User: The target is a 4-oxalocrotonate tautomerase domain-containing protein from Actinomycetes.

Target sequence: MPHVTVHLCEDLLDDDSSRAIIHHLTEAVAGVAGGWARPLVVVELFGVPRAHWGLGGTPAVEHVANVTLAVRDRAFDDSVIPDAAARFIAAITDGMLAALGEGIRKNLNVLTLGVPSGRSGVGGEVATWDSTTPSPVP

Starting minibinder: MSMKLFLEELENAAFDMMKEARAESKKKNGTSDLSPKDSKELNKKIIKVMEDAIEKHEKEEAAKQ

A model of the two together, with the target as the first chain:
Amino acid sequence: MPHVTVHLCEDLLDDDSSRAIIHHLTEAVAGVAGGWARPLVVVELFGVPRAHWGLGGTPAVEHVANVTLAVRDRAFDDSVIPDAAARFIAAITDGMLAALGEGIRKNLNVLTLGVPSGRSGVGGEVATWDSTTPSPVP
Amino acid sequence: MSMKLFLEELENAAFDMMKEARAESKKKNGTSDLSPKDSKELNKKIIKVMEDAIEKHEKEEAAKQ
């Protein structure tokens, strides 16, 4: 399941902005991976006081948000999704700008992480997706 | 198997279908790039596979009582 974690300045987080961010980031991920992914996208939002953003040992009060996308590393296989990392970064950036305004662009970071087979688990069960593991889907 | 773990396995199947569709496109059309129409059709096929598998899984879990 694509997992999107957003840390943003808490004074920007309210009922309206939270709904907008969840919507636009869900659409951003689904637009790259495919509409089948839309119901599987998880978005979690964490408000951070501006004084709690450290950069170089001091508060970076101008910073707005960090967004991390974690997906199976297969998403970054060009034979599956061409140029996926660049497309995810662009789509997530555009989604955040749509939710919070163009003015946040220079203070927004996006990371994409490919999770290797055997590095994801649910209820203590390890998930695998390498070519040597049969699919449980009949 | 928990529903969440089952859904993660369906994601793997979706990636397989995407890879296969791009390989087939290269054989038939000379390019791995899907047209917007073919991309929408692939997405519908993936959704159908996932829905059918979820329904079967739910029936099997209910049968275990």

All structures and binding outcomes discussed here are computed rather than measured.

The first candidate is F15L. In the binder's first helix, Phe15 rests against the target's Trp36, Arg72, Arg74, Ala75 and Val80. How does this compare with the starting design, our initial template?

Model: It is predicted to roughly match the template, so Phe15 stays. Leucine loses Ala75 but reaches the other partners. Nearby, binder Met18 lets go of target Val80, Lys19 picks it up, and Arg22 shifts its hydrogen bonding to that residue's backbone. An aromatic ring appears dispensable here.

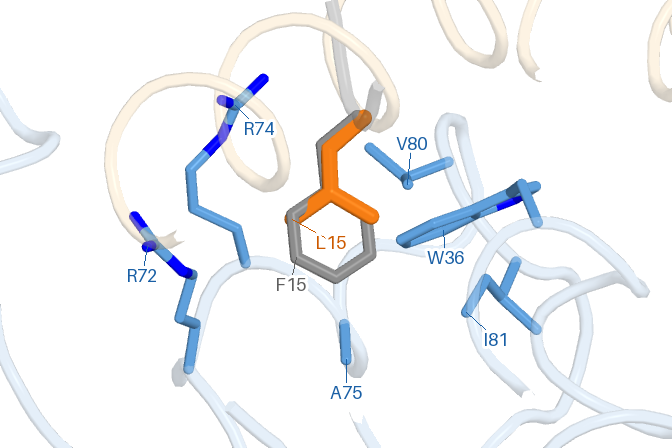
F15L, with the old side chain gray, the new one orange and target residues, including Trp36, Arg72, Arg74 and Val80, blue. Each close-up shows one of several predicted models, with close polar atoms joined by dashes; a bond that most other predictions lack is treated as absent in the text.

User: Binder Lys4 lies against target Met1 and Val122. Would you expect K4A to destabilise the complex?

Model: No, predicted stability stays about the same, and the template is unchanged. Alanine keeps Val122 and loses Met1, suggesting that lysine's length and charge add little.

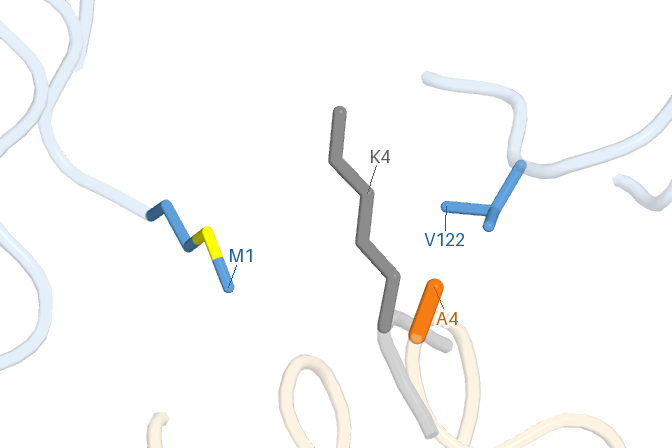
K4A beside target Met1 and Val122.

User: Binder Leu5 touches target Glu125, while Asn12 hydrogen-bonds to target Arg74 and rests on Trp129. In the second helix, Asn43 hydrogen-bonds to the target backbone at Gly35 and Trp36. Would L5M/N12D/N43D be a step backward?

Model: No, it is a predicted step forward and becomes the template. Met5 extends across target Val122, Glu125, Val126 and Ala127. Asp12 retains the old contacts and adds salt bridges to Arg72 and Arg74, while Asp43 keeps the bond to Gly35. Binder Glu8 also gains a hydrogen bond to the target's Met1 backbone. Pairing a carboxylate with arginines plausibly helps, as may the wider packing, but no single substitution can take the credit.

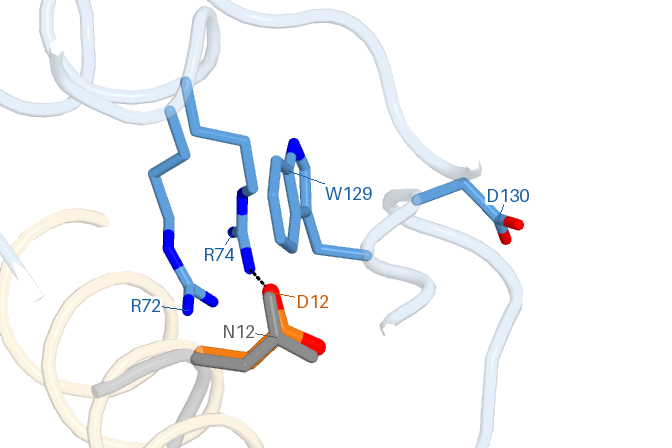
N12D among target Arg72, Arg74, Trp129 and Asp130.

User: Binder Met18 nestles against target Trp36, Val80 and Ile81. Would M18Q bind better or worse than the template?

Model: Worse, according to the prediction, so Met18 stays. Glutamine hydrogen-bonds to the backbone of target Ala33 but gives up methionine's packing. That polar bond probably cannot repay the lost hydrophobic contact.

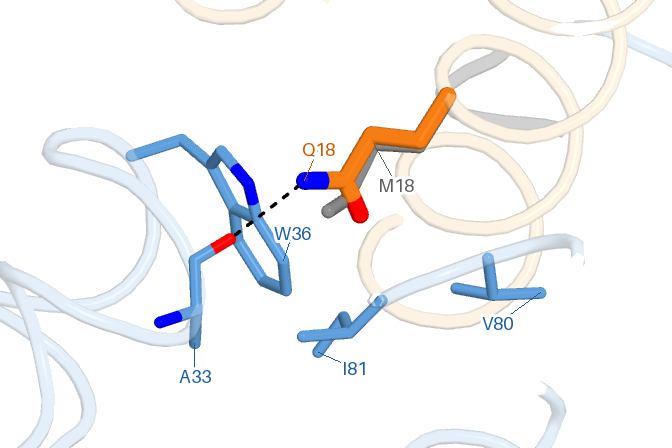
M18Q with target Ala33, Trp36, Val80 and Ile81.

User: Binder Asp43 sits against target Gly35 and hydrogen-bonds to its backbone. What would you expect from D43A?

Model: Expect much weaker binding, so the template keeps Asp43. Alanine only grazes Gly35, and its methyl group cannot accept a hydrogen bond. The likely cost is a polar anchor that holds the second helix to the target.

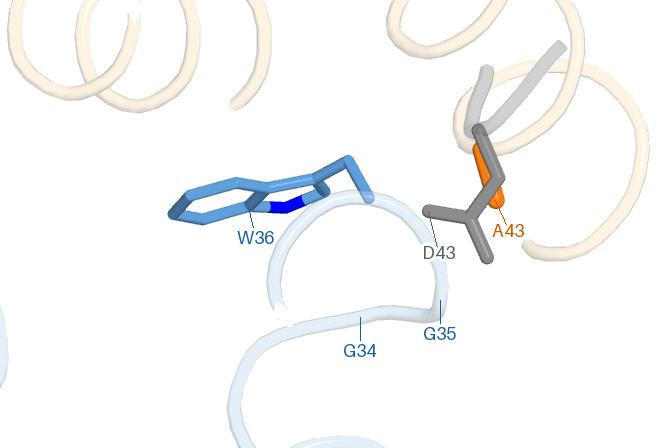
D43A beside target Gly34, Gly35 and Trp36.

User: In this template, binder Arg22 leans on target Pro82. Assume R22E is introduced. Is binding predicted to drop?

Model: Yes, it is predicted to drop, and the substitution is left out. Glutamate touches both Val80 and Pro82, so lost packing is not the explanation. Its negative charge may be unwelcome near a target loop carrying Asp77 and Asp78.

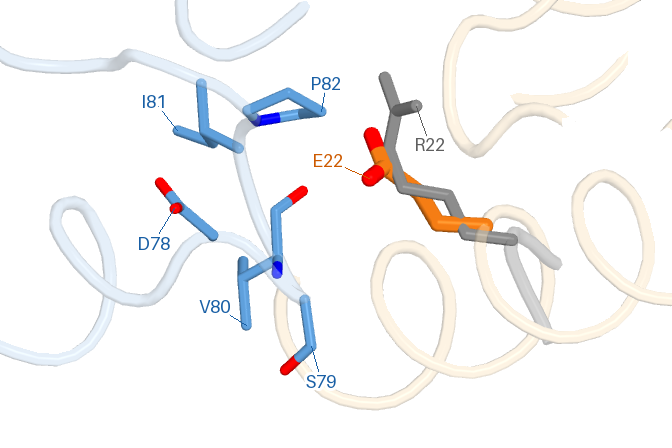
R22E along the target stretch from Asp78 to Pro82.

User: Binder Asp12 forms salt bridges with target Arg72 and Arg74 and contacts Trp129. How does D12F compare with the template?

Model: It is predicted to underperform by a wide margin, so Asp12 stays. Phenylalanine lies against Arg74 and Trp129, but the salt bridges and a backbone hydrogen bond to Arg74 disappear. Binder Glu11 and Phe15 also lose their packing against Arg72. This positively charged patch seems to need a compact polar partner more than a large ring.

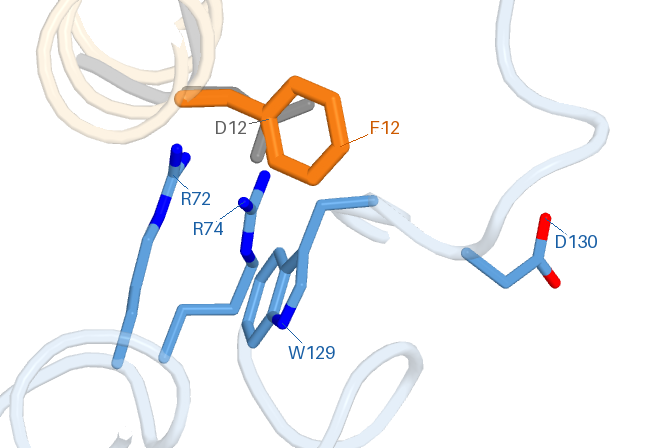
D12F among target Arg72, Arg74, Trp129 and Asp130.

User: Back to binder Arg22 and its contact with target Pro82. Would R22N destabilise the complex?

Model: No, computed stability is about level, and the template keeps Arg22. Asparagine exchanges the proline contact for hydrogen bonds to the backbone of target Ser79 and Val80. A positive charge thus looks optional, which fits the idea that glutamate suffers from being negative.

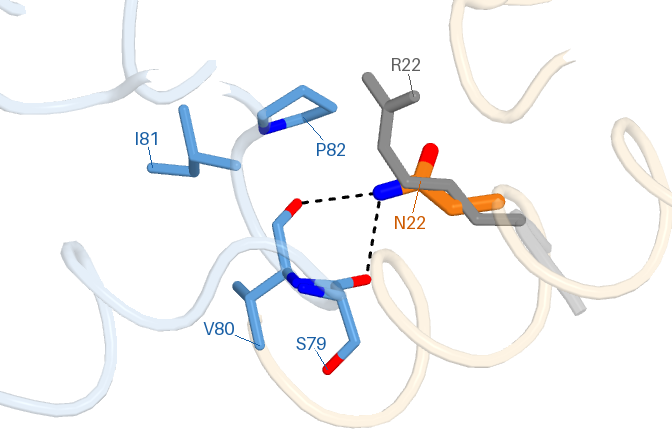
R22N near target Ser79, Val80, Ile81 and Pro82.

User: Binder Glu11 bonds to the target's Met1 backbone, pairs with Arg72 and touches Trp36. Asp12 pairs with target Arg72 and Arg74, and Met18 covers target Trp36, Val80 and Ile81. Would E11L/D12Y/M18L be a step backward?

Model: Yes, predicted binding worsens sharply, and the candidate is set aside. The binder cannot be placed reliably on the target, so its new contacts are unknown. Removing neighbouring acids that engage the arginines is a plausible cause, though the individual effects cannot be separated.

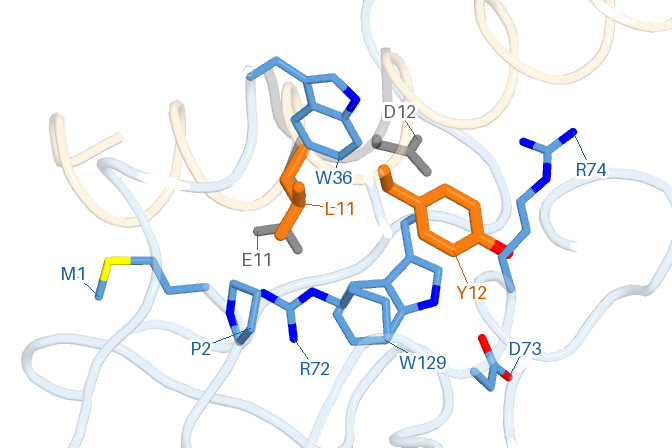
D12Y and E11L with target residues including Met1, Trp36, Arg72, Arg74 and Trp129.

User: Binder Phe15 still contacts target Trp36, Arg72, Arg74, Ala75 and Val80. On the present template, would F15L bind better or worse?

Model: Better, the prediction says, and Leu15 enters the template. Leucine again keeps every partner except Ala75, and binder Met18 again loses target Val80. These contacts do not explain the gain. Since the same substitution is neutral in the starting design, its value seems to depend on L5M/N12D/N43D. Perhaps a smaller side chain lets the arginines settle around binder Asp12.

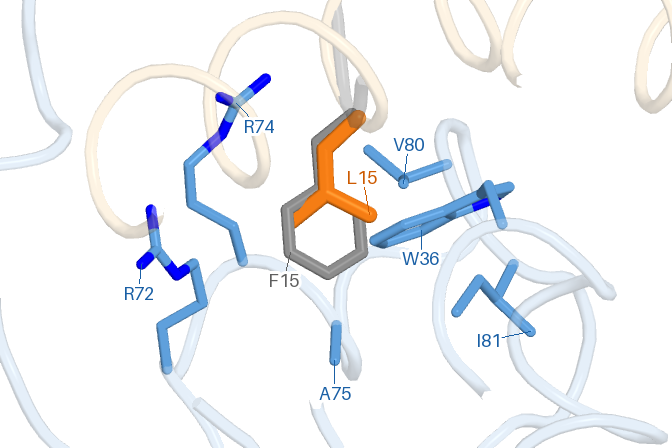
F15L with target Trp36, Arg72, Arg74, Ala75, Val80 and Ile81.

User: Binder Leu7 touches target Met1 and Leu40, and binder Ile46 touches Trp36. Arg22 now bonds to the target backbone at Asp78 and Ser79 and rests on Val80 and Pro82. What would you expect from L7A/R22K/I46K?

Model: Expect far weaker binding; none of these carries forward. No trustworthy bound arrangement emerges, leaving only chemical inference. Alanine shortens a hydrophobic contact, Lys46 could put a charge against the target's tryptophan, and Lys22 offers less hydrogen bonding than arginine. Any of them could contribute.

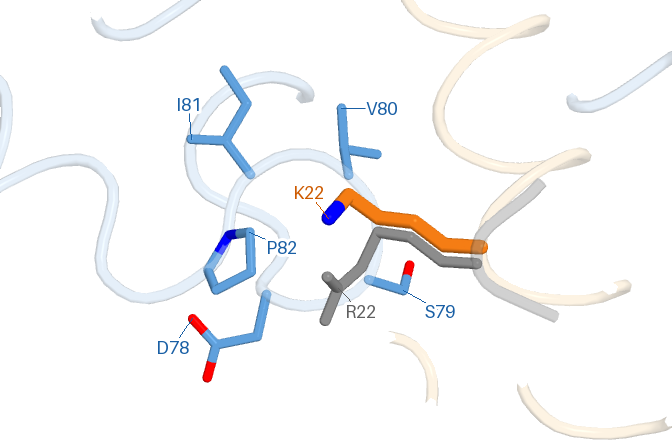
R22K along target Asp78 through Pro82.

User: Binder Glu9 only brushes target Pro136. Suppose E9I is introduced. Is binding predicted to drop?

Model: No, it is predicted to rise, and this becomes the template. Isoleucine settles against Thr133 and Pro136 in the target's proline-rich tail. A branched hydrophobic side chain probably suits that uncharged surface better than a carboxylate with no partner there.

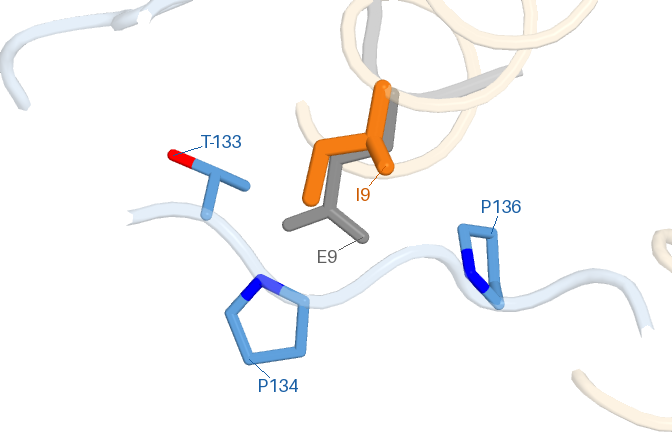
E9I beside target Thr133, Pro134 and Pro136.

User: Binder Ala14 sits against target Trp36. How do you rate A14G against the template?

Model: It is expected to underperform, so Ala14 stays. Glycine hardly reaches Trp36, and binder Met18 loses target Ile81. The methyl group probably fills useful space, and glycine's flexibility may also loosen the helix.

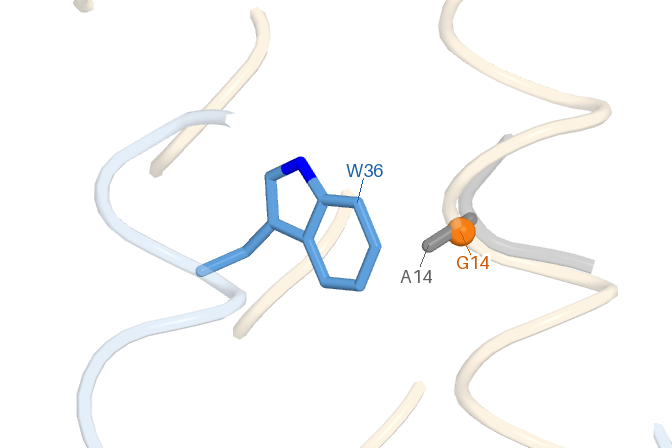
A14G next to target Trp36.

User: Binder Ser25, farther along the first helix, has no lasting contact with the target. Would S25N destabilise the complex?

Model: No, modelled stability is essentially unchanged, and Ser25 remains. Asparagine finds no consistent partner either, as one would expect outside the interface.

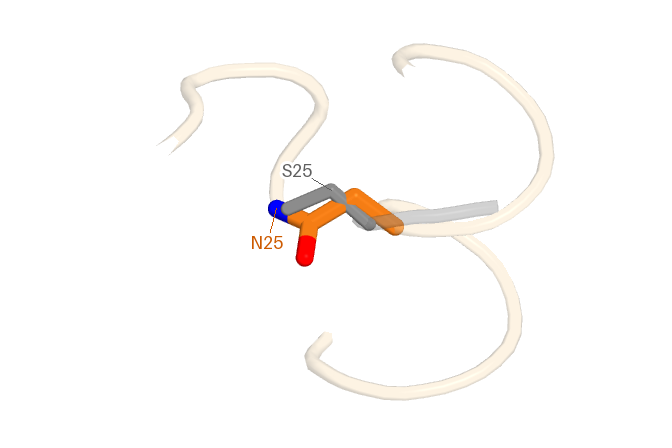
S25N, with no target residue near enough to be drawn.

User: Binder Lys4 now touches just Val122 on the target. Would K4Q be a step backward?

Model: No, the prediction is more like standing still, so Lys4 stays. Glutamine keeps the same contact. Together with the alanine result, this suggests a tolerant position.

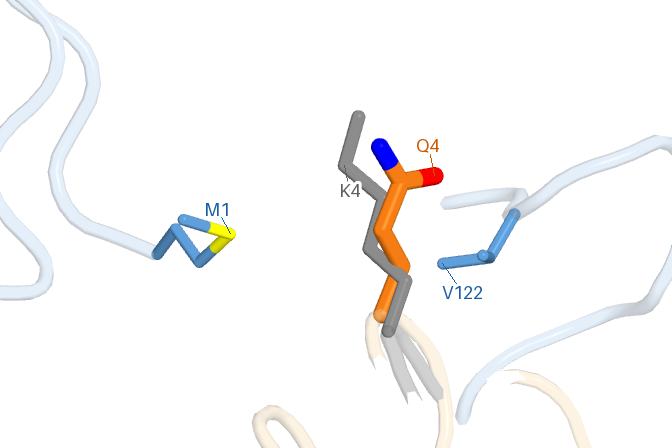
K4Q beside target Met1 and Val122.

User: Binder Val49, in the second helix, meets target Val137. Would V49M bind better or worse?

Model: Neither; predicted binding is about the same, and Val49 is retained. Methionine meets the same residue, and its extra length apparently finds nothing more to hold.

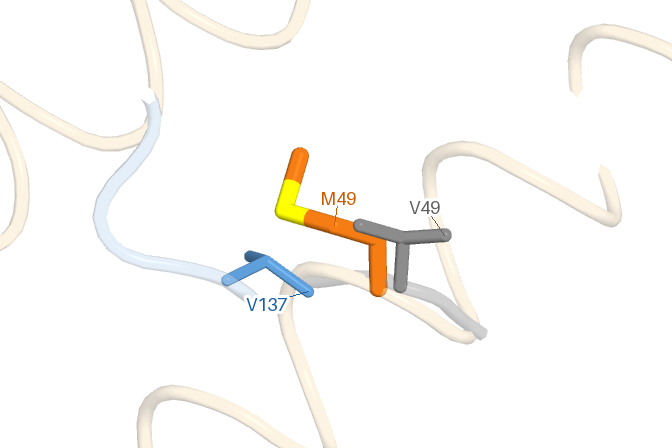
V49M next to target Val137.

User: Binder Glu8 hydrogen-bonds to the target's Met1 backbone and engages Arg72 through a salt bridge and a backbone hydrogen bond. What would you expect from E8D?

Model: Expect weaker binding, so Glu8 stays. Aspartate preserves the Arg72 interactions but loses Met1, and binder Met5 slips off target Ala127. With the charge unchanged, the shorter reach is the likely problem.

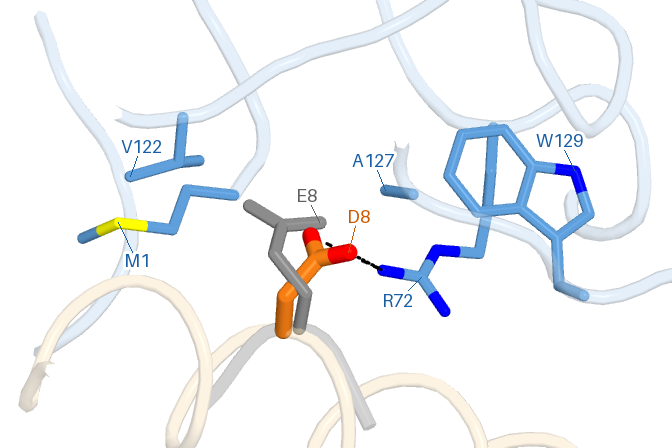
E8D with target Met1, Arg72, Val122, Ala127 and Trp129.

User: Binder Met18 now spans target Trp36 and Ile81. Assume M18F is introduced. Is binding predicted to drop?

Model: Yes, a drop is predicted, and Met18 remains. Phenylalanine keeps Trp36 but misses Ile81, which glutamine also loses. Hydrophobicity alone seems insufficient; methionine's flexible chain may be what lets it reach both sides.

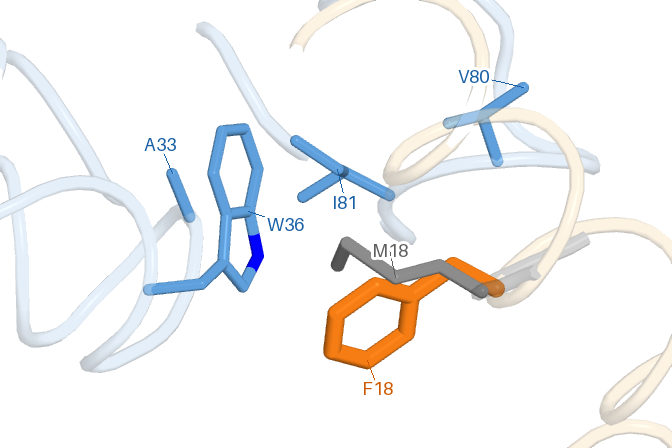
M18F with target Ala33, Trp36, Val80 and Ile81.

User: Binder Lys4 touches target Val122, Asp12 holds target Arg72, Arg74 and Trp129, and Ile46 rests on target Trp36. How does K4M/D12K/I46L compare with the template?

Model: It is predicted to fall far short, so the template stands. Met4 moves to target Met1 and Leu46 keeps Trp36, but Lys12 retains only Trp129. Binder Phe6 and Ile9 also lose target Pro136. Replacing salt bridges with a positive charge beside the arginines is a likely cause, consistent with D12F, although this candidate does not isolate it.

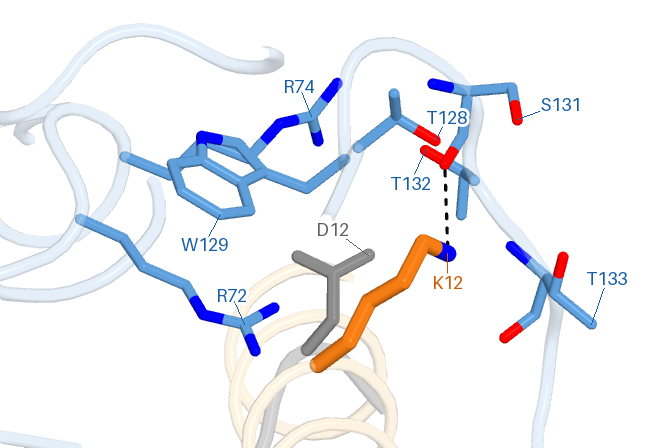
D12K with target residues including Arg72, Arg74 and Trp129.

User: Which design is best overall?

Model: The one carrying L5M/E9I/N12D/F15L/N43D. It is predicted to bind far better than the starting design, and its interface is modelled with confidence.

Final sequence: MSMKMFLEILEDAALDMMKEARAESKKKNGTSDLSPKDSKELDKKIIKVMEDAIEKHEKEEAAKQ

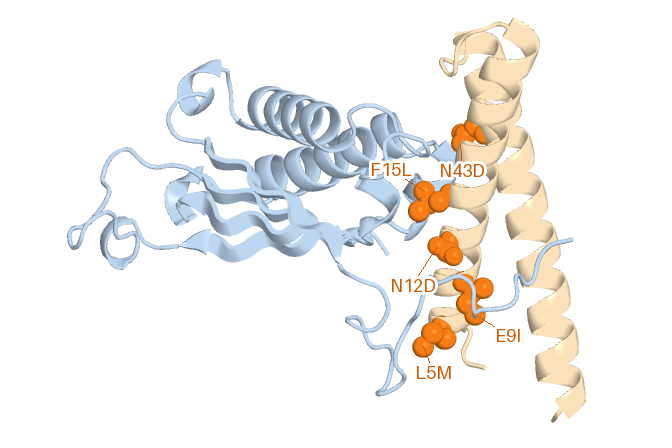
The whole final complex, with the target pale blue, the binder pale orange and side chains that differ from the start as orange spheres.

User: What does this target want from a binder?

Model: The predictions favor an acidic first helix facing target Arg72 and Arg74. Binder Glu8, Glu11, Asp12 and Asp16 supply the salt bridges, with single substitutions supporting aspartate at 12 and the longer glutamate at 8, which also reaches the target's Met1 backbone.

They also favor hydrophobic cover around target Trp36: binder Ala14, Leu15 and a flexible Met18, joined by Ile46, Ile47 and Met50 from the second helix. Leucine's advantage at 15 appears only after L5M/N12D/N43D. Binder position 43 seems to need a hydrogen-bond acceptor, such as aspartate, for the backbone at target Gly35. Toward the target's tail, isoleucine is favored at binder position 9, and Met5 adds packing whose separate value is untested.

Binder positions 4, 25 and 49 tolerate the substitutions tried, and 22 accepts arginine or asparagine. The predictions argue against an aromatic or probably a positive residue at 12, aspartate at 8, glycine at 14, glutamine or phenylalanine at 18, glutamate at 22 and alanine at 43.